# Fitting a minibinder to a YCII-related protein

The starting design is a helical minibinder of 64 residues, set against a YCII-related domain-containing protein from Tessaracoccus.

Target: MPQFLLSVIHDGKPFAEDADQSEIFAAVDALNREMMDAGAWVFAGGLTPPSDARYVTSEGVVVEGPVLQYPDQVNGFWVIDVEDDAAALDWAKRAVATGCNPTVEVRPFQG

Starting binder: SSYSEEEQERIMRRNAERMLRTMKRIARRKGMTRAEKREMFLYMKFTPGGPPLTEEDLEELLND

Predicted structure:
């Protein structure tokens, strides 16, 4: 089956600490378990804040910060193994519905 | 391939533990204040790959 990268796009602002987020956290946890139950889950992870990013130039120089200075950055991802594009978009819609982030980008892997 | 409930629990627990260790490593490397640690924690508080981090995890980070 084809594989897809679901990238969570975030504006870089910390989530609020208050209890309003407890349902979001439960929904994300449930989503991960549903993906695992369906055999769609390959790998997933959260990323550290963009301020912790570094990049290496073509000259081998290490530079602090993200390469692109946009406010929106990837802060996490799923890799999923599903039947087709429609199935991948369905998982992405479910990810958006958790309320954790407004945008999930869906991109197929080459292989 | 699908995961058993036991495997799911192991993966989630492992991921949560890794996230906390990562926050501690970053905080030590950057010499973060308690306010900076809290801000980082709130940014990383939940992840596609794992369960939500807890208040106990926050306190452990803040007291590191």
């Amino acid at each position: 089956m084809p594989q897809f990268l679901l990238s969570v796009i975030h504006d870089g602002k910390p989530f609020a600490e208050d209890a309003d987020q407890s349902e979001i956290f439960a929904a994300v946890d449930a989503l991960n378990r549903e993906m695992m139950d369906a055999g769609a889950w390959v790998f997933a992870g959260g990323l550290t804040p963009p301020s912790d990013a570094r990049y290496v130039t073509s000259e081998g120089v290490v530079v602090e910060g993200p390469v692109l200075q946009y406010p929106d950055q990837v802060n996490g991802f799923w890799v999923i193994d599903v039947e087709d594009d429609a199935a991948a978009l369905d998982w992405a819609k479910r990810a958006v519905a958790t309320g954790c982030n407004p945008t999930v980008e869906v991109r197929p892997f080459q292989g | 391939s699908s995961y058993s409930e036991e495997e799911q629990e192991r993966i989630m627990r492992r991921n949560a533990e890794r996230m906390l260790r990562t926050m501690k490593r970053i905080a030590r490397r950057k010499g973060m204040t308690r306010a900076e640690k809290r801000e980082m924690f709130l940014y990383m508080k939940f992840t596609p790959g794992g369960p939500p981090l807890t208040e106990e995890d926050l306190e452990e980070l803040l007291n590191d």

The binder's opening loop and first helix lie against target M36 and W41, with salt bridges to target R33 and D52. Its second helix touches target F25, T48 and P49, and the following loop sets binder P48 against target V8, G76 and W78.

All structures here are computed, and every outcome comes from comparing predictions, with nothing measured. Each mutant changes the binder and is judged against the incumbent, the best design so far.

## 1. Positions 1 and 43

What happens with S to G at position 1 and Y to W at position 43?

Result: Predicted affinity is about the same, so the starting design stays. Residue 1 only grazes the target either way. The larger W43 gains target H10, F15 and a hydrogen bond to the L47 backbone, but leaves target T48, while binder L42 leaves target E17. Gains and losses may cancel.

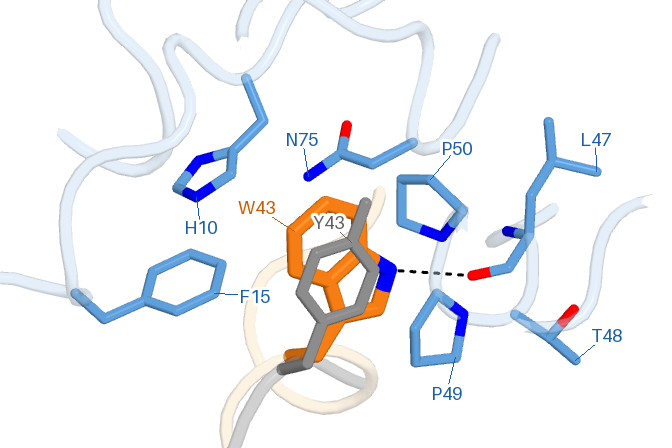
Y to W at position 43, with the old side chain gray, the new one orange, and target H10, F15, L47, P49 and N75 blue. Throughout, dashed lines are the polar contacts of just the one model drawn; the text goes by what most predictions agree on, which may be fewer bonds.

## 2. Positions 12 and 30

How does the first helix take M to A at position 12 and K to A at position 30?

Result: This mutant is predicted to bind more weakly and is dropped. Binder M12 rested on target N32 and M36, and binder K30 paired with target D52. Alanine offers neither reach nor charge, a plausible cause, though the mutant cannot be placed reliably.

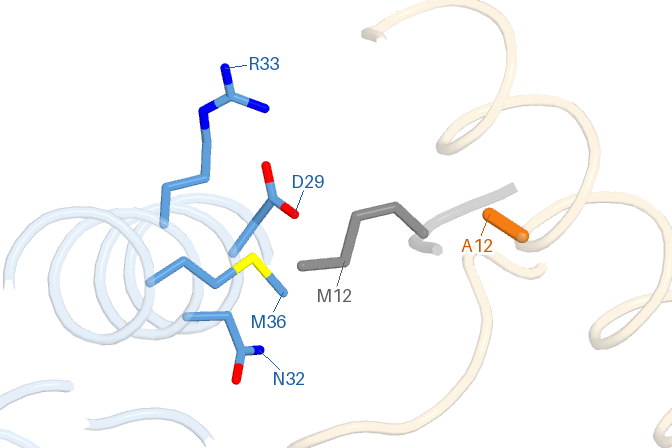
M to A at position 12, near target D29, N32, R33 and M36.

## 3. Positions 12 and 43

What about M to I at position 12 with Y to F at position 43?

Result: No clear change in affinity is expected, and the incumbent remains. Residue 12 trades target N32 and M36 for R33, while residue 43 leaves the patch around target P49 for H10. A new hydrogen bond from binder K45 to target Q21 may compensate.

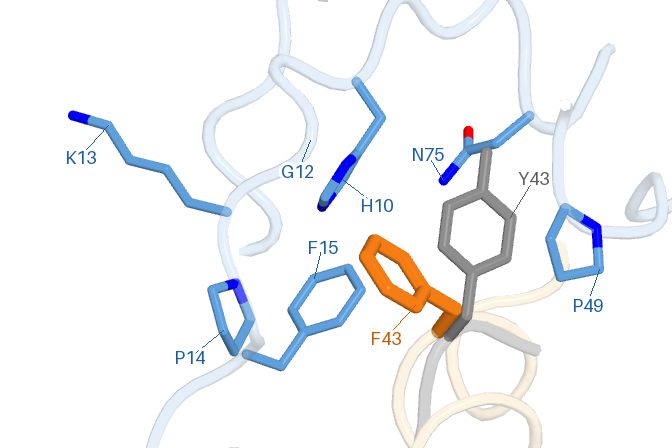
Y to F at position 43, with target H10, F15, P49 and N75.

## 4. Positions 38 and 45

What follows from reversing charges, R to E at position 38 and K to E at position 45?

Result: Modelled affinity holds level, and neither mutation is kept. Residue 38 loses only a faint touch on target E17. Glutamate at 45 leans on target F25 as lysine did, suggesting that this contact uses the side chain's carbon stem.

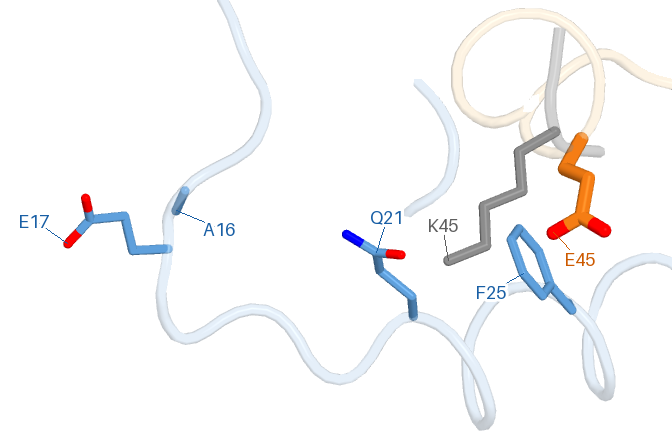
K to E at position 45, beside target E17, Q21 and F25.

## 5. Positions 1 and 43

Where do S to P at position 1 and Y to S at position 43 lead?

Result: The mutant is predicted to bind about as tightly, leaving the incumbent in place. Binder P1 merely skims the target, S43 holds no lasting contact, and Y3 loses its backbone hydrogen bond to target M36. The ring at 43 appears dispensable in this setting.

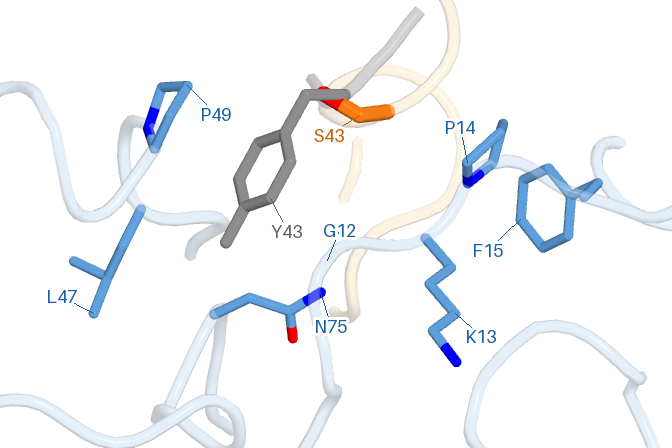
Y to S at position 43, with target F15, L47, P49 and N75.

## 6. Position 51

What does P to Y at position 51 do?

Result: Predicted affinity hardly moves, so proline stays. The tyrosine makes a hydrogen bond to the backbone of target G46, where proline had no stable partner. Binder L42 and P52, however, release target E17 and F25 respectively, perhaps offsetting that gain.

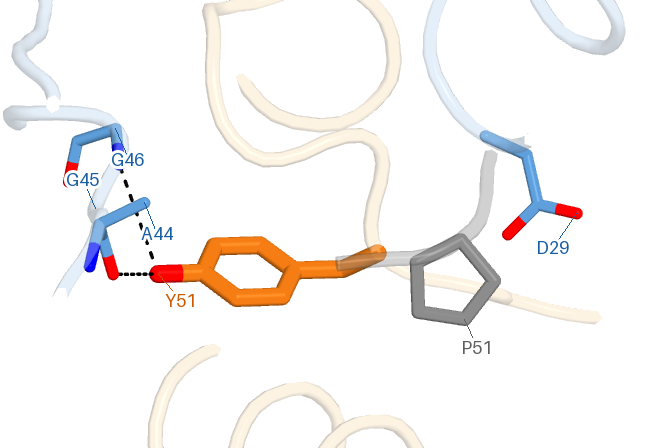
P to Y at position 51, near target D29, A44, G45 and G46.

## 7. Positions 3 and 39

How do Y to K at position 3 and E to L at position 39 fare?

Result: The pair is expected to reduce affinity and is discarded. No dependable bound arrangement emerges. Binder Y3 lay against target M36 and W41 while binder E39 had no regular contact, so the lost ring is the likelier cause, though it is not tested alone.

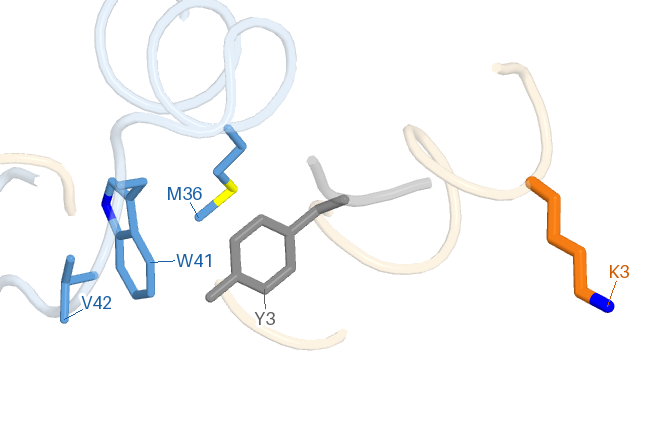
Y to K at position 3, overlaid on the earlier design's pose, with target M36, W41 and V42.

## 8. Positions 2 and 26

What comes of S to A at position 2 and I to V at position 26?

Result: This mutant is predicted to bind more tightly and becomes the incumbent. Residue 2 eases away from target D37, and residue 26 keeps target D52 but leaves T48. Elsewhere, binder T47 gains target N75. Smaller side chains may let the binder settle differently, but the contacts give no clear explanation.

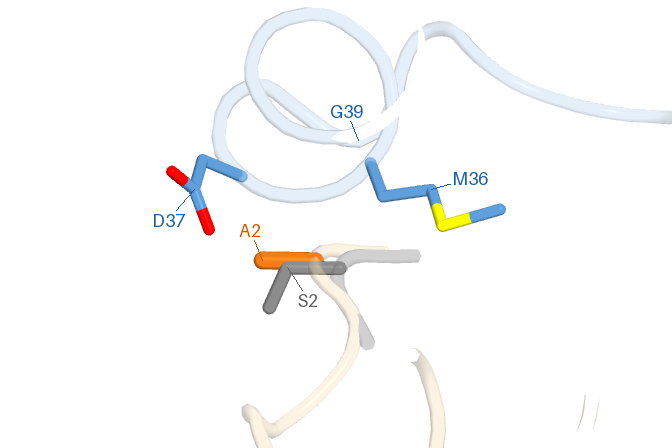
S to A at position 2, beside target M36, D37 and G39.

## 9. Positions 8 and 44

And Q to Y at position 8 with M to Q at position 44?

Result: Weaker binding is predicted, and the incumbent stands. Binder Q8 touched target M36 and hydrogen-bonded to target D37, while binder M44 met target T48. Extra bulk at 8 or polarity at 44 could disturb these fits, but the mutant's placement is too uncertain to tell.

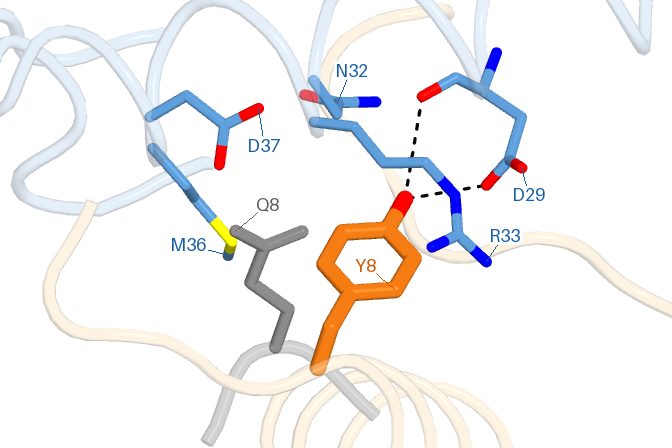
Q to Y at position 8, with target R33, M36 and D37.

## 10. Positions 51 and 52

What if the loop takes P to Y at position 51 and P to G at position 52?

Result: Together they are expected to enhance affinity greatly, and both carry forward. Residue 51 goes from brushing target F25 to resting on D29 and N32, while residue 52 gives up target F25. Binder M44 gains target L47, and binder F46 gains backbone hydrogen bonds with target N75 and N101, although binder P48 loses its own with target G46.

Tyrosine alone made no clear difference in mutant 6. Flexible glycine may let the loop seat the ring, though the incumbent has also changed since then.

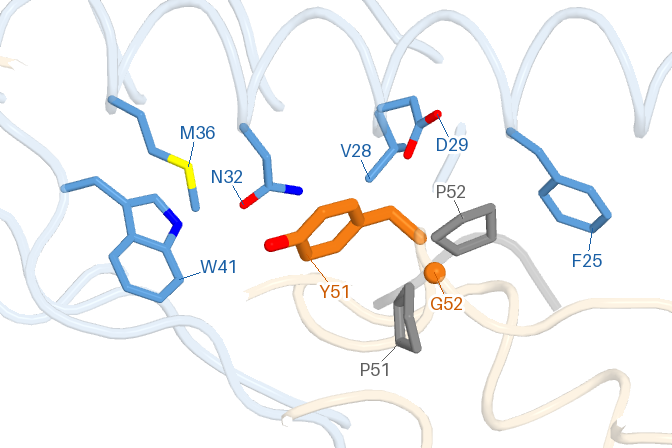
P to Y at position 51 and P to G at position 52, with target F25, D29 and N32.

## 11. Positions 12 and 45

How does the design respond to M to N at position 12 and K to F at position 45?

Result: It is predicted to bind far more weakly, so both are rejected. Binder M12 only grazed target D29 and R33, and binder K45 lay on target F25. Phenylalanine might seem a natural partner for that ring, but without a trustworthy structure for the mutant, the cause stays open.

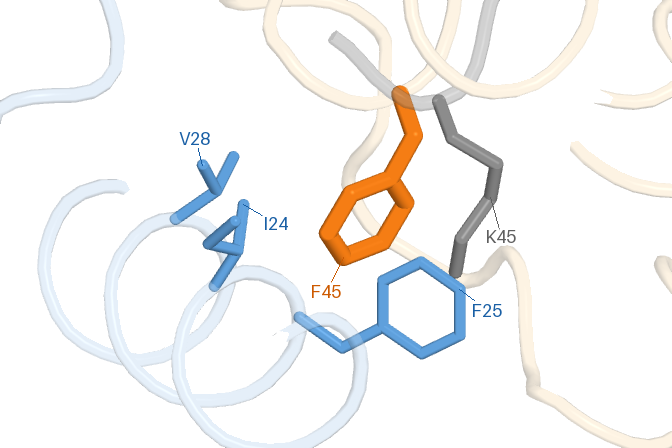
K to F at position 45, near target I24, F25 and V28.

## 12. Position 46

What is the effect of F to I at position 46?

Result: The mutation is expected to enhance affinity, giving a new incumbent. Phenylalanine pressed on target F15, Q21, I24, F25 and C100. Isoleucine makes only light contacts, including target I24, V28 and C100, and the backbone hydrogen bonds go. Yet binder F41 now reaches target F25, and binder M12 settles on target D29 and R33. Less bulk here may allow a closer fit elsewhere.

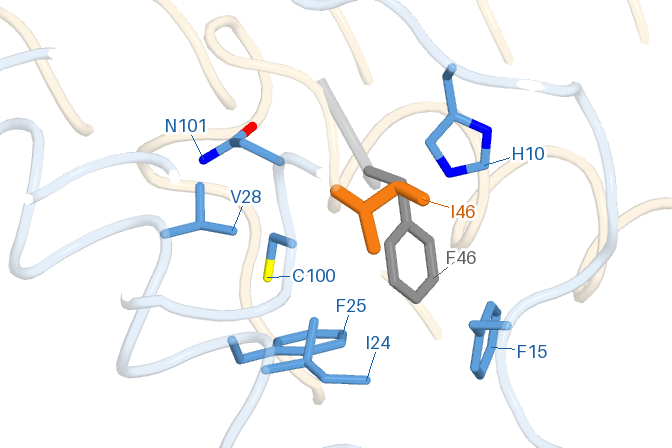
F to I at position 46, among target F15, I24, F25, V28 and C100.

## 13. Positions 51 and 53

What about Y to K at position 51 with L to Y at position 53?

Result: A large drop in affinity is predicted, and the mutant is set aside without a reliable pose. By now binder Y51 lies on target N32, W41 and A44, whereas binder L53 just brushes target F25 and D29. Lysine may poorly replace the flat ring, though crowding at 53 could also contribute.

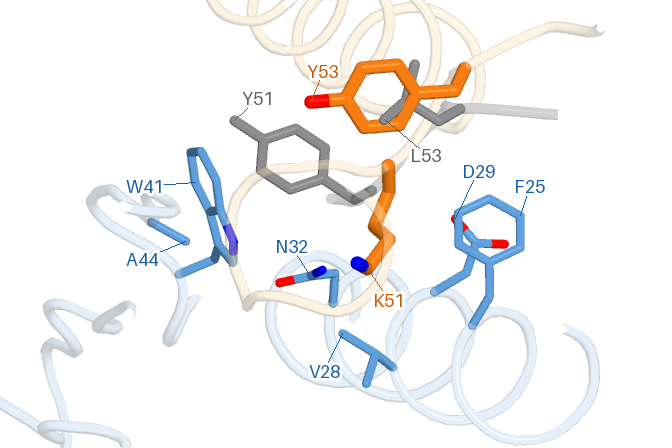
Y to K at position 51 and L to Y at position 53, with target F25, D29, N32, W41 and A44.

## 14. Positions 1 and 19

What do S to G at position 1 and M to V at position 19 bring?

Result: Expected affinity is essentially unchanged, and neither is adopted. Residue 1 still skims target G39, and residue 19 stays clear of the target. Binder I46 gains a firmer contact with target C100 as binder M44 loses target L47, possibly an even trade.

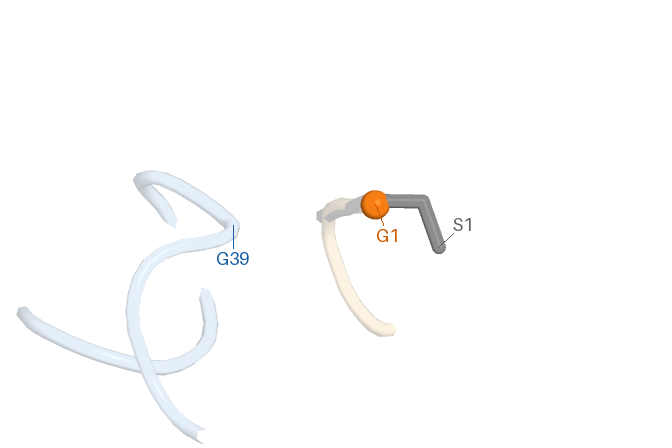
S to G at position 1, beside target G39.

## 15. Positions 3 and 53

How do Y to L at position 3 and L to Q at position 53 compare with the incumbent?

Result: They are expected to reduce affinity and are not retained. Leucine at 3 preserves the packing and backbone hydrogen bond with target M36, but loses both packing and hydrogen bonding with target W41. Residue 53 loses its faint contacts, and some second-helix packing goes too. Alongside mutant 7, this suggests that tyrosine's ring and hydroxyl matter at 3.

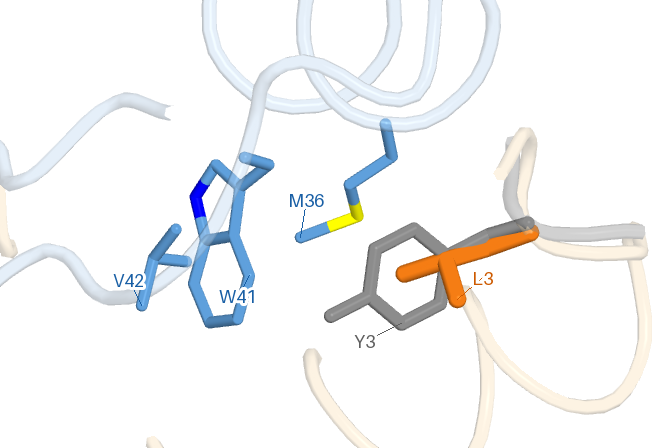
Y to L at position 3, with target M36, W41 and V42.

## 16. Positions 41 and 43

What happens with F to I at position 41 and Y to F at position 43?

Result: Much weaker binding is predicted, so the incumbent holds. Residue 41 loses target F25, as does binder L42, and residue 43 keeps target P49 but loses T48. Phenylalanine at 43 was tolerated in mutant 3, which points toward the lost aromatic contact at 41, although that was an earlier interface.

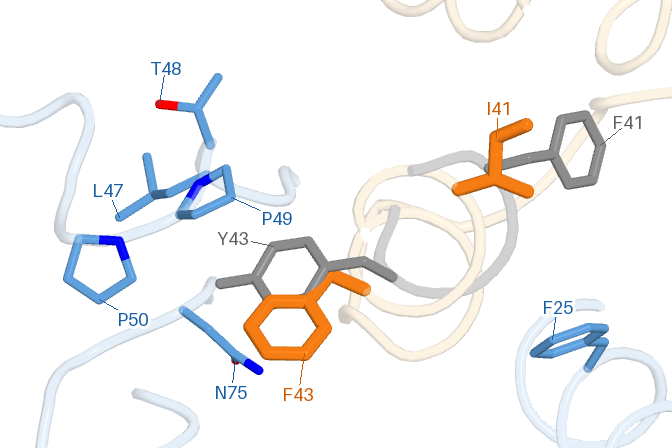
F to I at position 41 and Y to F at position 43, with target F25, T48 and P49.

## 17. Position 48

Where does P to M at position 48 take the design?

Result: The mutant is predicted to bind far more weakly and is not kept. Methionine retains target G76, F77 and W78 and adds G45 and G46, but loses target V8 and the backbone hydrogen bond to target N32. Binder M12 and F41 also lose their packing. Proline's compact, rigid ring probably positions the loop for the wider interface.

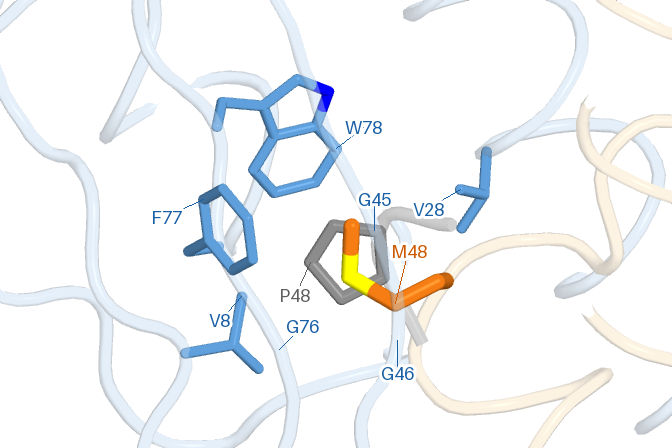
P to M at position 48, among target V8, G45, G46, G76, F77 and W78.

## What the target wants

The best design is mutant 12, predicted to bind far more tightly than the start, with a confidently modelled interface. It carries A2, V26, I46, Y51 and G52.

Final binder: SAYSEEEQERIMRRNAERMLRTMKRVARRKGMTRAEKREMFLYMKITPGGYGLTEEDLEELLND

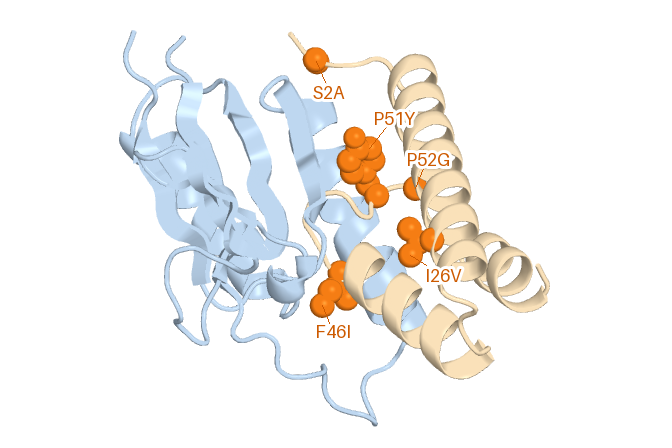
The final complex, with the target pale blue, the binder pale orange, and side chains that differ from the start as orange spheres.

The predictions favor proline at binder position 48, against target V8 and G76 to W78, and isoleucine over phenylalanine at 46. Single mutations support both choices.

Paired mutations suggest, less directly, aromatic side chains at three binder sites: tyrosine at 3 for target M36 and W41, phenylalanine at 41 for target F25, and tyrosine at 51, followed by glycine, for target N32, W41 and A44. Small residues at 2 and 26 are favored as a pair. Polar links complete the modelled interface, joining binder Q8, E9 and K45 to target D37, R33 and D29 respectively.

The predictions argue against replacing those rings with aliphatic or charged side chains, or putting a long, flexible one at 48. Short residues at 12 also warrant caution, though they appear only with other mutations. Added local contacts do not ensure higher predicted affinity, so each side chain is best judged by how the whole binder sits.